The site on this DUF3168 domain-containing protein from Sphingomonadaceae posed a problem of mixed chemistry. Its strands and loops placed tryptophan, phenylalanine and methionine among arginines, so a binder had to cover nonpolar surface while accommodating positive charge. All structures and binding effects described here were predicted by computer, and none was measured experimentally.

Target sequence: MEEALRDLLLIAAPIAGVVGRRIDWGVRSQGSALPAITLHQIGGNPTMLLDGPADWERDRIQIDCLGRTYKASRDLADAIAGRRGVLVGYRGDHKGHRLRTFVVGRRSDNDSDTVGPVFRASIDVMIWHTPSPME

Starting nanobody sequence: QVQLQESGGGLVQPGGSLRLSCAASGSTSIIKFMGWYRQDPGKGRELVALIFSDGEIDYAGSVKGRFTISRDNAKNTVYLEMSSLKPEDTAVYYCNALERRPGYYTEEFWGQGTQVTVSS

Folding the sequences together gives this model.
């Protein structure tokens, strides 16, 4: 699932045009490489599989949209979770997984690094996923 | 605010049938997902069946062929028809729903649960 979600964001033109390939799981480097996106698995117990691996699973993912200005972080978050946001009710097959996404929360804060202010817009997304049908 | 009301639980003999209902009231928007979970004492909740607003359905492997989920979109109600019930199906069954909210958020709701007991 992690590779499928990252790739889904990487191929979305409104996102790729802003962050390029700066979409990473976890916390990585600091500095001037903003705007960027970081992905974090947060909370939620996985659904127990009763028979085999074909059942739907559910994860809660925090998506941090990072920018040097408030507007940069907000515009990036709007591309993900706004009116035409990529993950607002997404339904499709991607990288061998069937995905359904639901935006469940959004918040903002700010911090700093060695370069200056870092504005963060965080989106909580619920992702239902299952291996794509082989048929 | 969405409220989920389950009904139809009870005591049934092995091999018997029950029909659970879950009515969603207070919805002001589209309910994108409805599903049934169950929980044995001392265990976590497990998915039993799901249905998305576009009609896509899936089941836990242990209930495939015995349980049928359906949805009446006009009434915002989901049903679980359970047949060939086994003692292993004994659990509290919870209704779950995801409603689209203003600002493109989705909010999750749970029912209070209904007990299903399969015993002679």
């Amino acid at each position: 699932m992690e590779e499928a979600l990252r790739d889904l964001l990487l191929i979305a033109a409104p996102i790729a045009g802003v962050v390029g390939r700066r979409i990473d799981w976890g916390v990585r480097s600091q500095g001037s490489a903003l705007p960027a996106i970081t992905l974090h698995q947060i909370g939620g117990n996985p659904t127990m599989l009763l028979d085999g691996p074909a059942d739907w699973e559910r994860d809660r993912i925090q998506i941090d949209c990072l920018g040097r200005t408030y507007k940069a972080s907000r515009d990036l978050a709007d591309a993900i979770a706004g009116r035409r946001g990529v993950l607002v009710g997404y339904r499709g097959d991607h990288k061998g997984h069937r995905l359904r996404t639901f935006v469940v929360g959004r918040r903002s804060d700010n911090d700093s690094d060695t370069v200056g202010p870092v504005f963060r817009a965080s989106i909580d997304v619920m992702i239902w996923h299952t291996p794509s049908p082989m048929e | 605010q969405v409220q989920l009301q389950e009904s139809g639980g009870g005591l049934v003999q092995p091999g018997g049938s029950l029909r659970l209902s879950c009515a969603a009231s207070g919805s002001t928007s589209i309910i994108k997902f409805m599903g049934w979970y169950r929980q044995d004492p001392g265990k976590g909740r497990e998915l039993v069946a799901l249905i998305f607003s576009d009609g896509e359905i899936d089941y836990a492997g242990s209930v495939k062929g015995r349980f049928t989920i359906s949805r009446d979109n006009a009434k915002n109600t989901v049903y679980l028809e359970m047949s060939s019930l086994k003692p292993e199906d004994t659990a509290v069954y919870y209704c779950n729903a995801l409603e689209r909210r203003p600002g493109y958020y989705t909010e999750e709701f749970w029912g209070q649960g209904t007990q299903v007991t399969v015993s002679s």

Numbering ran sequentially along each chain, without an antibody scheme. Every mutation was in the nanobody, and each mutant was built on and compared with the baseline, the best design up to that point.

The first mutation, p.Ile57Thr, replaced a CDR2 residue that had no steady contact with the target. The mutant was expected to be a stronger binder and became the baseline. Threonine made no steady contact either, so the interface did not explain the gain.

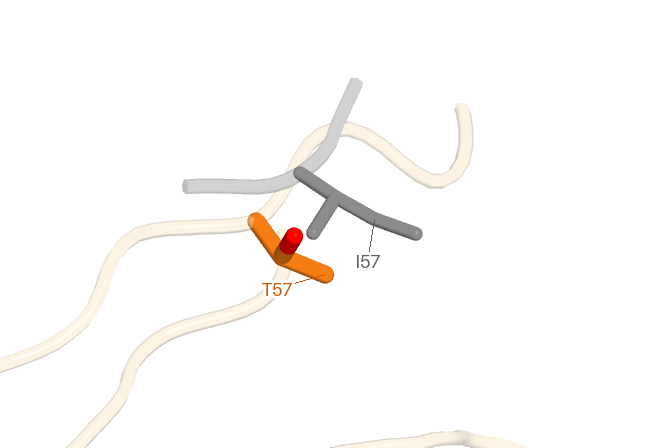
The p.Ile57Thr site, with no target residue near enough to draw; close-ups show the old side chain in gray, the new one in orange and target residues in blue. In every panel, a dashed line is a polar contact in that particular model; some don't hold up in repeat predictions, and the text doesn't count them.

In CDR3, p.Tyr105His changed a ring that lay against target Val103 and Arg106. A weaker binder was expected, and the baseline was kept. The mutant could not be placed reliably on the target. The smaller, more polar imidazole may have covered the valine and the arginine stem less well.

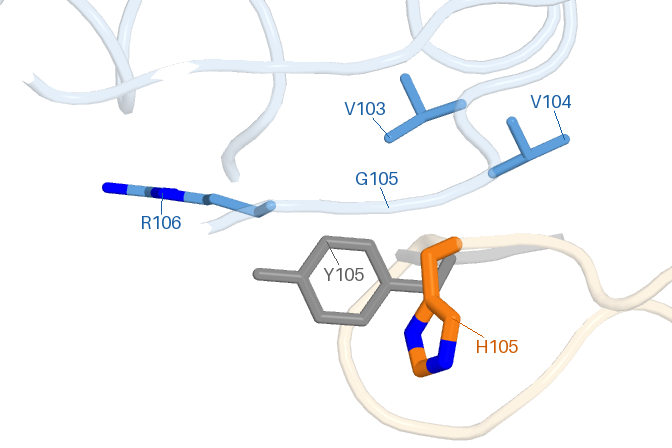
Mutation p.Tyr105His beside target Val103, Val104, Gly105 and Arg106.

The neighboring p.Tyr104His altered a residue resting on target Gly82, Arg83 and Val88. Expected binding was essentially unchanged, and the mutation was not retained. Histidine kept those partners and added a hydrogen bond to the Arg83 backbone, suggesting that this patch had no particular need for tyrosine.

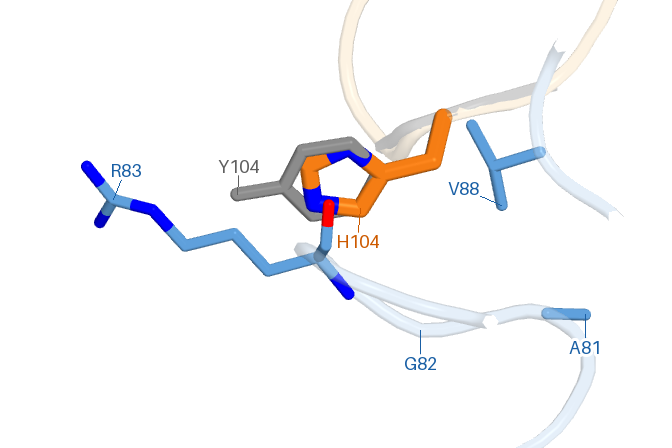
Mutation p.Tyr104His with target Ala81, Gly82, Arg83 and Val88.

Nanobody Leu98, in CDR3, touched target Phe102 and Met126 before the mutation p.Leu98Phe. This mutant was expected to be a much weaker binder and was set aside. No dependable model of the complex emerged. Both residues were hydrophobic, so the likelier difficulty was fitting a larger, rigid ring into the leucine's space.

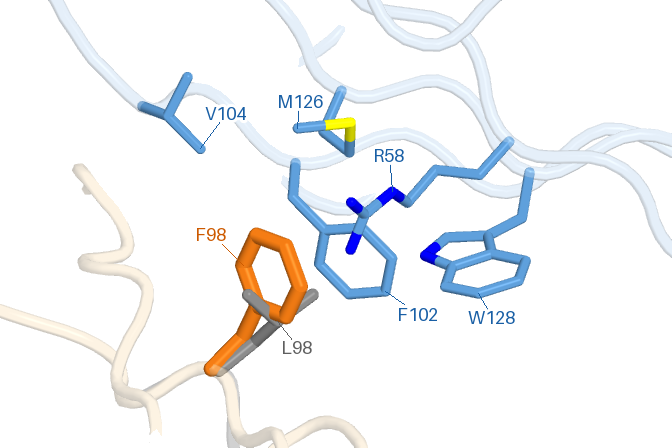
Mutation p.Leu98Phe among target Arg58, Phe102, Val104, Met126 and Trp128.

With p.Thr106Asn, the change fell on a CDR3 residue that leaned on target Phe102 and formed a main-chain hydrogen bond with target Val103. The result was expected to be a much stronger binder, and it became the baseline. Asparagine left Phe102, kept the main-chain bond and added another to the Val103 backbone. Nanobody Phe33 gained contact with target Phe102 and Met126, and nanobody Glu56 formed a hydrogen bond to target Trp56. Meanwhile, nanobody Leu98 and Tyr105 lost target Met126 and Arg106, respectively. The amide probably secured the loop to the target strand and let the surrounding residues settle differently.

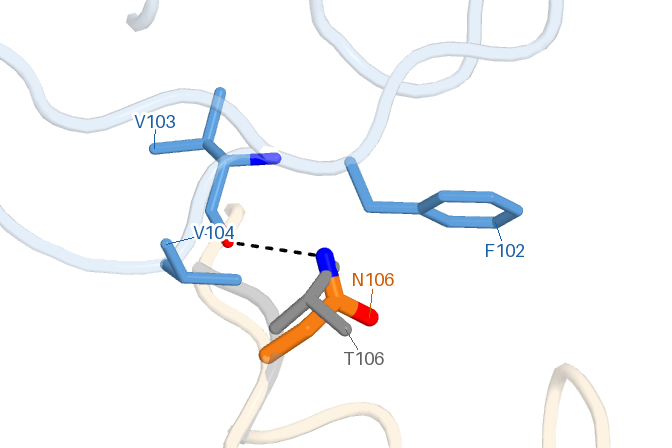
Mutation p.Thr106Asn alongside target Phe102, Val103 and Val104.

The CDR1 mutation p.Phe33Gln removed the ring that now met target Phe102, Met126 and Trp128. Expected binding was far weaker, so phenylalanine stayed. The mutant's placement was uncertain, but a flexible polar amide was presumably a poor cover for this hydrophobic cluster.

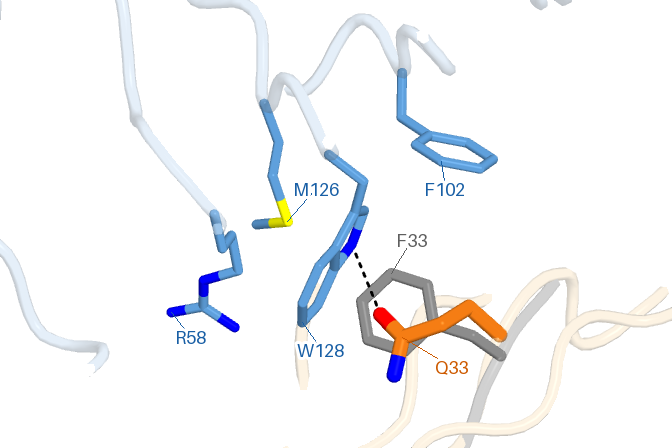
Mutation p.Phe33Gln with target Arg58, Phe102, Met126 and Trp128.

In CDR2, p.Asp54Glu lengthened an acid that formed salt bridges with target Arg91 and Arg100. The mutant was expected to be neither a stronger nor a weaker binder and was not adopted. Glutamate preserved the bridges and also lay against Arg91, while nanobody Asn106 touched target Phe102. The flexible arginines apparently accommodated either length of acid.

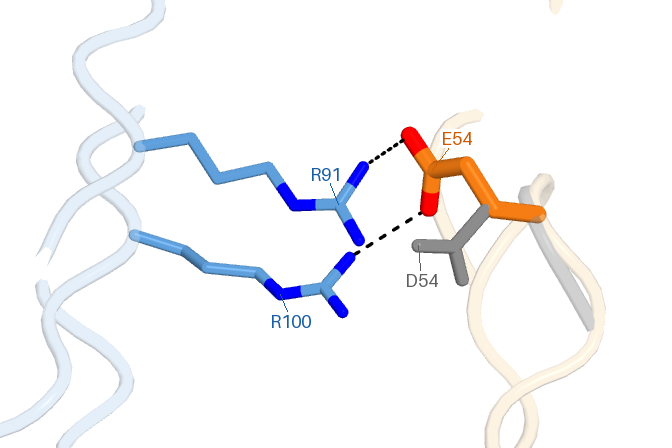
Mutation p.Asp54Glu with target Arg91 and Arg100.

Next, p.Asn106Tyr replaced the asparagine bonded to the backbone of target Val103. A much weaker binder was expected, and asparagine was retained. Tyrosine kept the main-chain bond and rested on target Phe102, but the additional bond to Val103 disappeared. So did the contacts of nanobody Phe33 with target Phe102 and Met126, and the bond from nanobody Glu56 to target Trp56. The ring seemed to undo the arrangement that asparagine had supported.

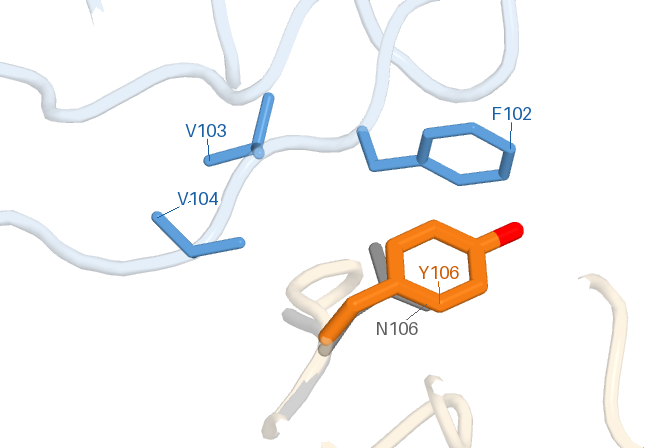
Mutation p.Asn106Tyr beside target Phe102, Val103 and Val104.

The mutation p.Asn106Phe put a ring without a hydroxyl in place of the same Val103-bonded asparagine. This mutant was also expected to be a far weaker binder and was dropped. Its gains and losses matched those of tyrosine, except that nanobody Leu98 regained target Met126. Threonine, tyrosine and phenylalanine had all touched target Phe102 without making the additional backbone bond, which suggested that the bond mattered more than that packing.

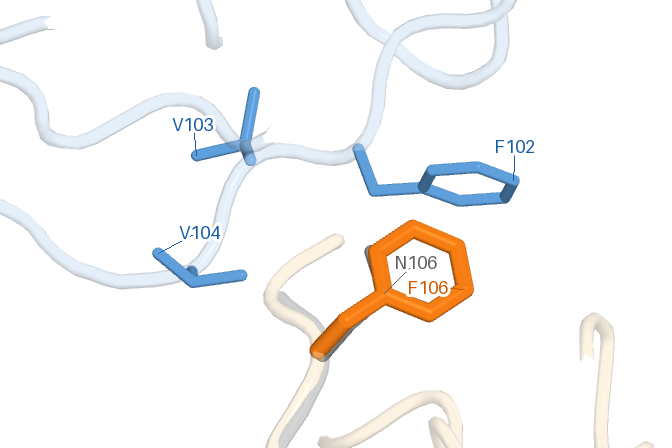
Mutation p.Asn106Phe beside target Phe102, Val103 and Val104.

In CDR2, p.Phe52Gln exchanged a ring lying against target Trp56, Arg100 and Trp128. The expectation was a much weaker binder, and the baseline stood. No trustworthy binding geometry was obtained. Glutamine probably could not replace the flat nonpolar face offered to the tryptophans and arginine.

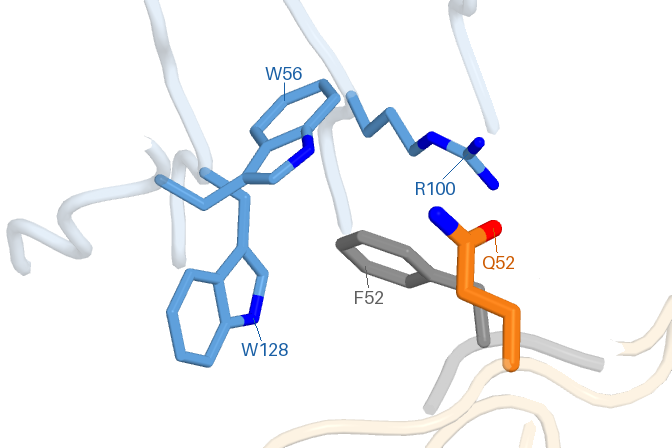
Mutation p.Phe52Gln, overlaid on the baseline complex, with target Trp56, Arg100 and Trp128.

Nanobody Asp58, the CDR2 residue changed in p.Asp58Leu, touched target Ala54, Asp55 and Trp56 and hydrogen-bonded to the backbone of the latter two, despite the nearby negative charge of Asp55. Little change in binding was expected, and aspartate remained. Leucine instead met target Trp56 and Trp128. Nanobody Glu56 gained a salt bridge to target Arg91 and packing against Arg100 but lost its bond to Trp56, which nanobody Leu50 and Phe52 also ceased to touch. New packing and relief of repulsion may have roughly offset the losses.

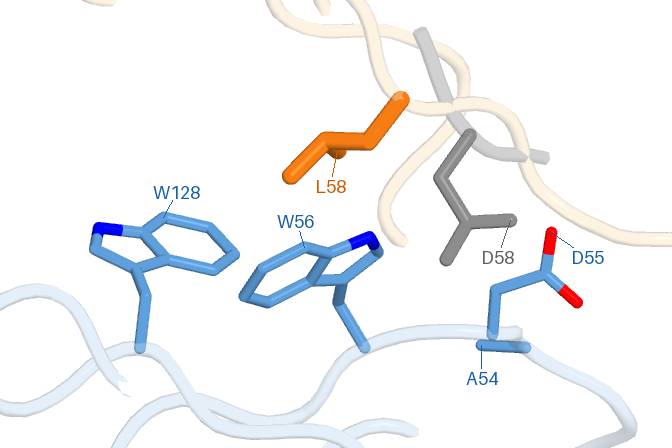
Mutation p.Asp58Leu with target Ala54, Asp55, Trp56 and Trp128.

The adjacent p.Tyr59Leu affected a residue that only grazed target Pro53, Ala54 and Asp55. This mutant was expected to be a comparable binder and was not carried forward. Leucine just brushed Ala54, consistent with a peripheral position that contributed little.

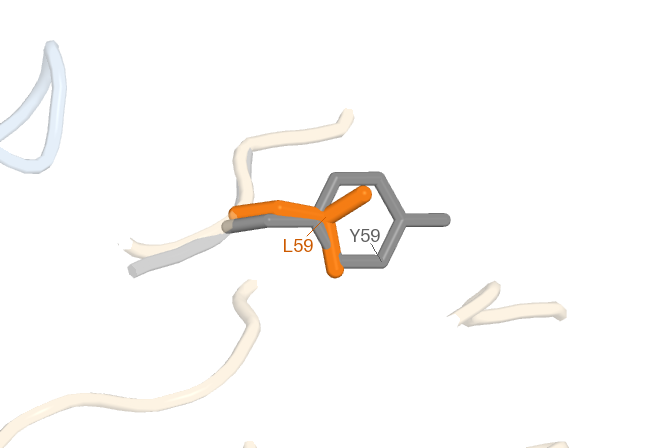
The p.Tyr59Leu site, with no target residue near enough to draw.

At the base of CDR3, p.Asn96Val replaced an amide hydrogen-bonded to target Arg58. The mutant was expected to be a far weaker binder and was discarded. It had no reliable docked structure. Valine could not accept that hydrogen bond and may have left the arginine short of a polar partner.

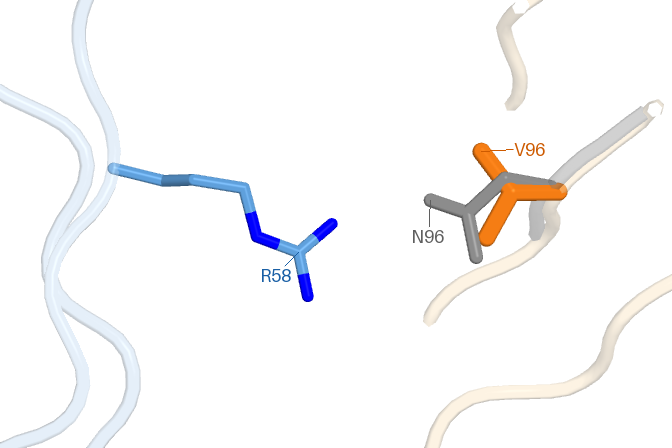
Mutation p.Asn96Val, overlaid on the baseline complex, with target Arg58.

One mutant combined p.Lys32Gln, at a CDR1 residue touching target Phe102, with p.Tyr104Pro, at the CDR3 residue on target Gly82, Arg83 and Val88. It was expected to be a stronger binder, and both mutations entered the baseline. Glutamine stayed on Phe102, while proline contacted target Ala81, Gly82 and Val88. Nanobody Leu98 and Tyr105 recovered target Met126 and Arg106, respectively. Proline may have stiffened the loop, and removing lysine may have eased repulsion from an arginine-rich surface, but neither mutation was tested alone.

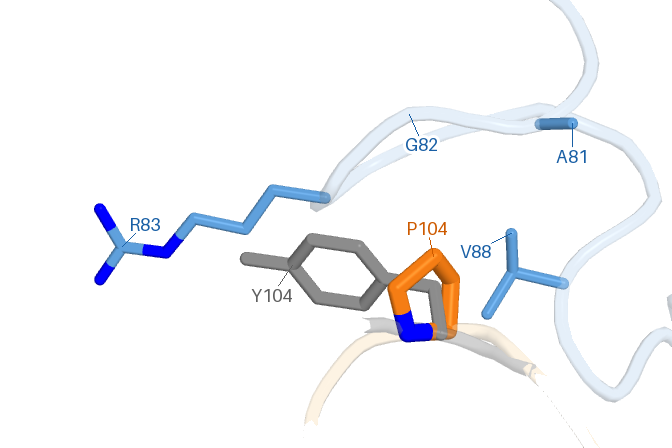
Mutation p.Tyr104Pro with target Ala81, Gly82, Arg83 and Val88.

The mutation p.Asp54Pro removed the CDR2 acid paired with target Arg91 and Arg100. A weaker binder was expected, so aspartate was kept. Proline made no steady contact. Nanobody Glu56 picked up target Arg91 but lost Arg98 and Trp56, and nanobody Phe52 gained target Phe102. This rearrangement apparently did not compensate for the missing charge.

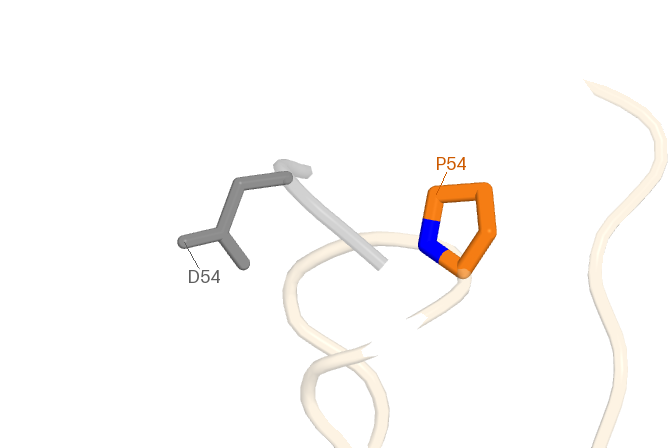
Mutation p.Asp54Pro, with the baseline nanobody overlaid on the mutant complex and no target residue near enough to draw.

Another mutant paired p.Phe52Trp, at the CDR2 ring on target Trp56, Arg100 and Trp128, with p.Pro104Arg, at the CDR3 residue on target Ala81, Gly82 and Val88. It was expected to be a weaker binder, and neither mutation was kept. Tryptophan retained the old partners and reached target Phe102, whereas arginine found no steady contact. Nanobody Glu56 again traded target Arg98 and Trp56 for Arg91, and nanobody Asp58 gained a hydrogen bond to Trp56. Lost proline packing, added positive charge or the bulkier ring could each have contributed.

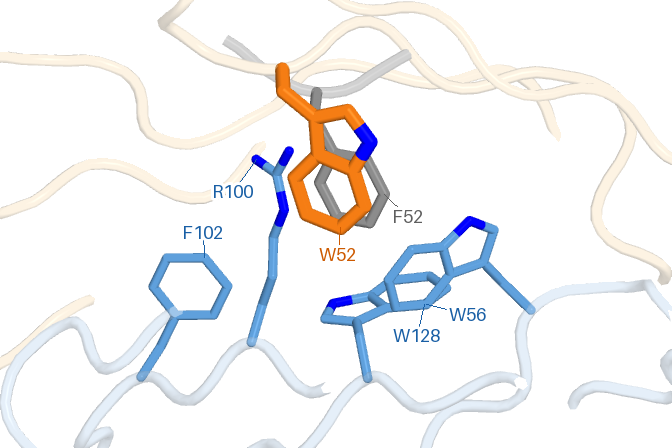
Mutation p.Phe52Trp with target Trp56, Arg100, Phe102 and Trp128.

In p.Glu56Tyr, the CDR2 residue replaced had formed salt bridges with target Arg98 and Arg100, besides touching and hydrogen-bonding to target Trp56. Expected binding was weaker, and glutamate stayed. Tyrosine kept only the packing on Trp56, and framework Ser62 lost target Asp51. An aromatic contact seemed insufficient to replace the carboxylate's interactions.

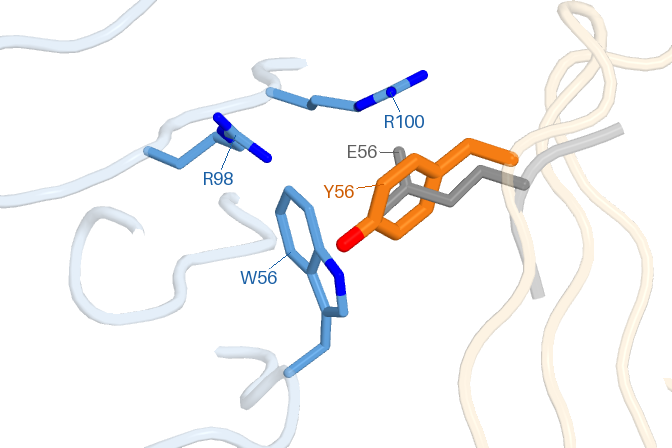
Mutation p.Glu56Tyr with target Trp56, Arg98 and Arg100.

The mutation p.Asp54Leu substituted a similarly branched but uncharged residue for the acid bridging target Arg91 and Arg100. The mutant was expected to be a weaker binder and was not retained. Leucine merely skimmed Arg91. Since glutamate had been tolerated and proline had not, negative charge was the likely requirement.

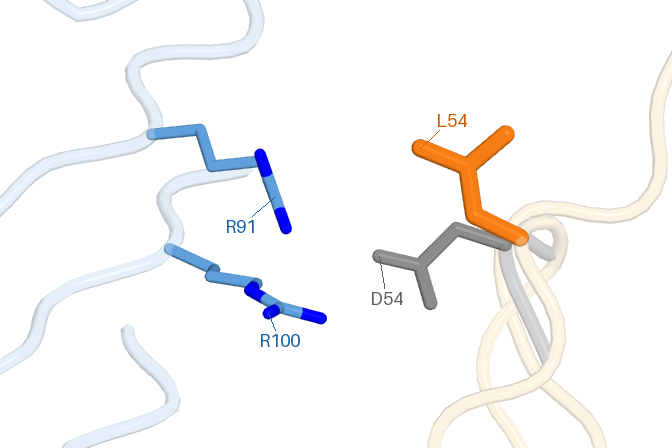
Mutation p.Asp54Leu with target Arg91 and Arg100.

The best design overall carried p.Lys32Gln, p.Ile57Thr, p.Tyr104Pro and p.Thr106Asn. It had a confidently modelled interface and was expected to be a much stronger binder than the starting nanobody.

Final nanobody sequence: QVQLQESGGGLVQPGGSLRLSCAASGSTSIIQFMGWYRQDPGKGRELVALIFSDGETDYAGSVKGRFTISRDNAKNTVYLEMSSLKPEDTAVYYCNALERRPGPYNEEFWGQGTQVTVSS

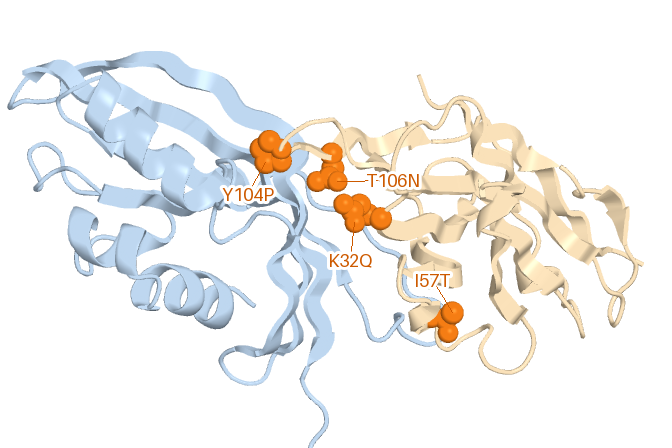
The whole final complex, with the target in pale blue, the nanobody in pale orange and side chains differing from the start as orange spheres.

The predictions favored a hydrophobic center, with nanobody Phe33, Phe52 and Leu98 covering target Trp56, Phe102, Met126 and Trp128. Around it, they favored acids at nanobody positions 54 and 56 for target Arg91, Arg98 and Arg100, and the amide of nanobody Asn96 for target Arg58. In CDR3, they preferred Tyr105 against target Val103 and Arg106, and especially Asn106 bonded to the target's Val103 backbone. Nanobody Gln32 and Pro104 were supported only as a pair, and Thr57 was favored for reasons the contacts did not reveal, while positions 58 and 59 tolerated leucine. In the nanobody, the predictions argued against glutamine at 33 or 52, histidine at 105, aromatic rings at 98 or 106, and removing the acids or amide that partnered the target's arginines.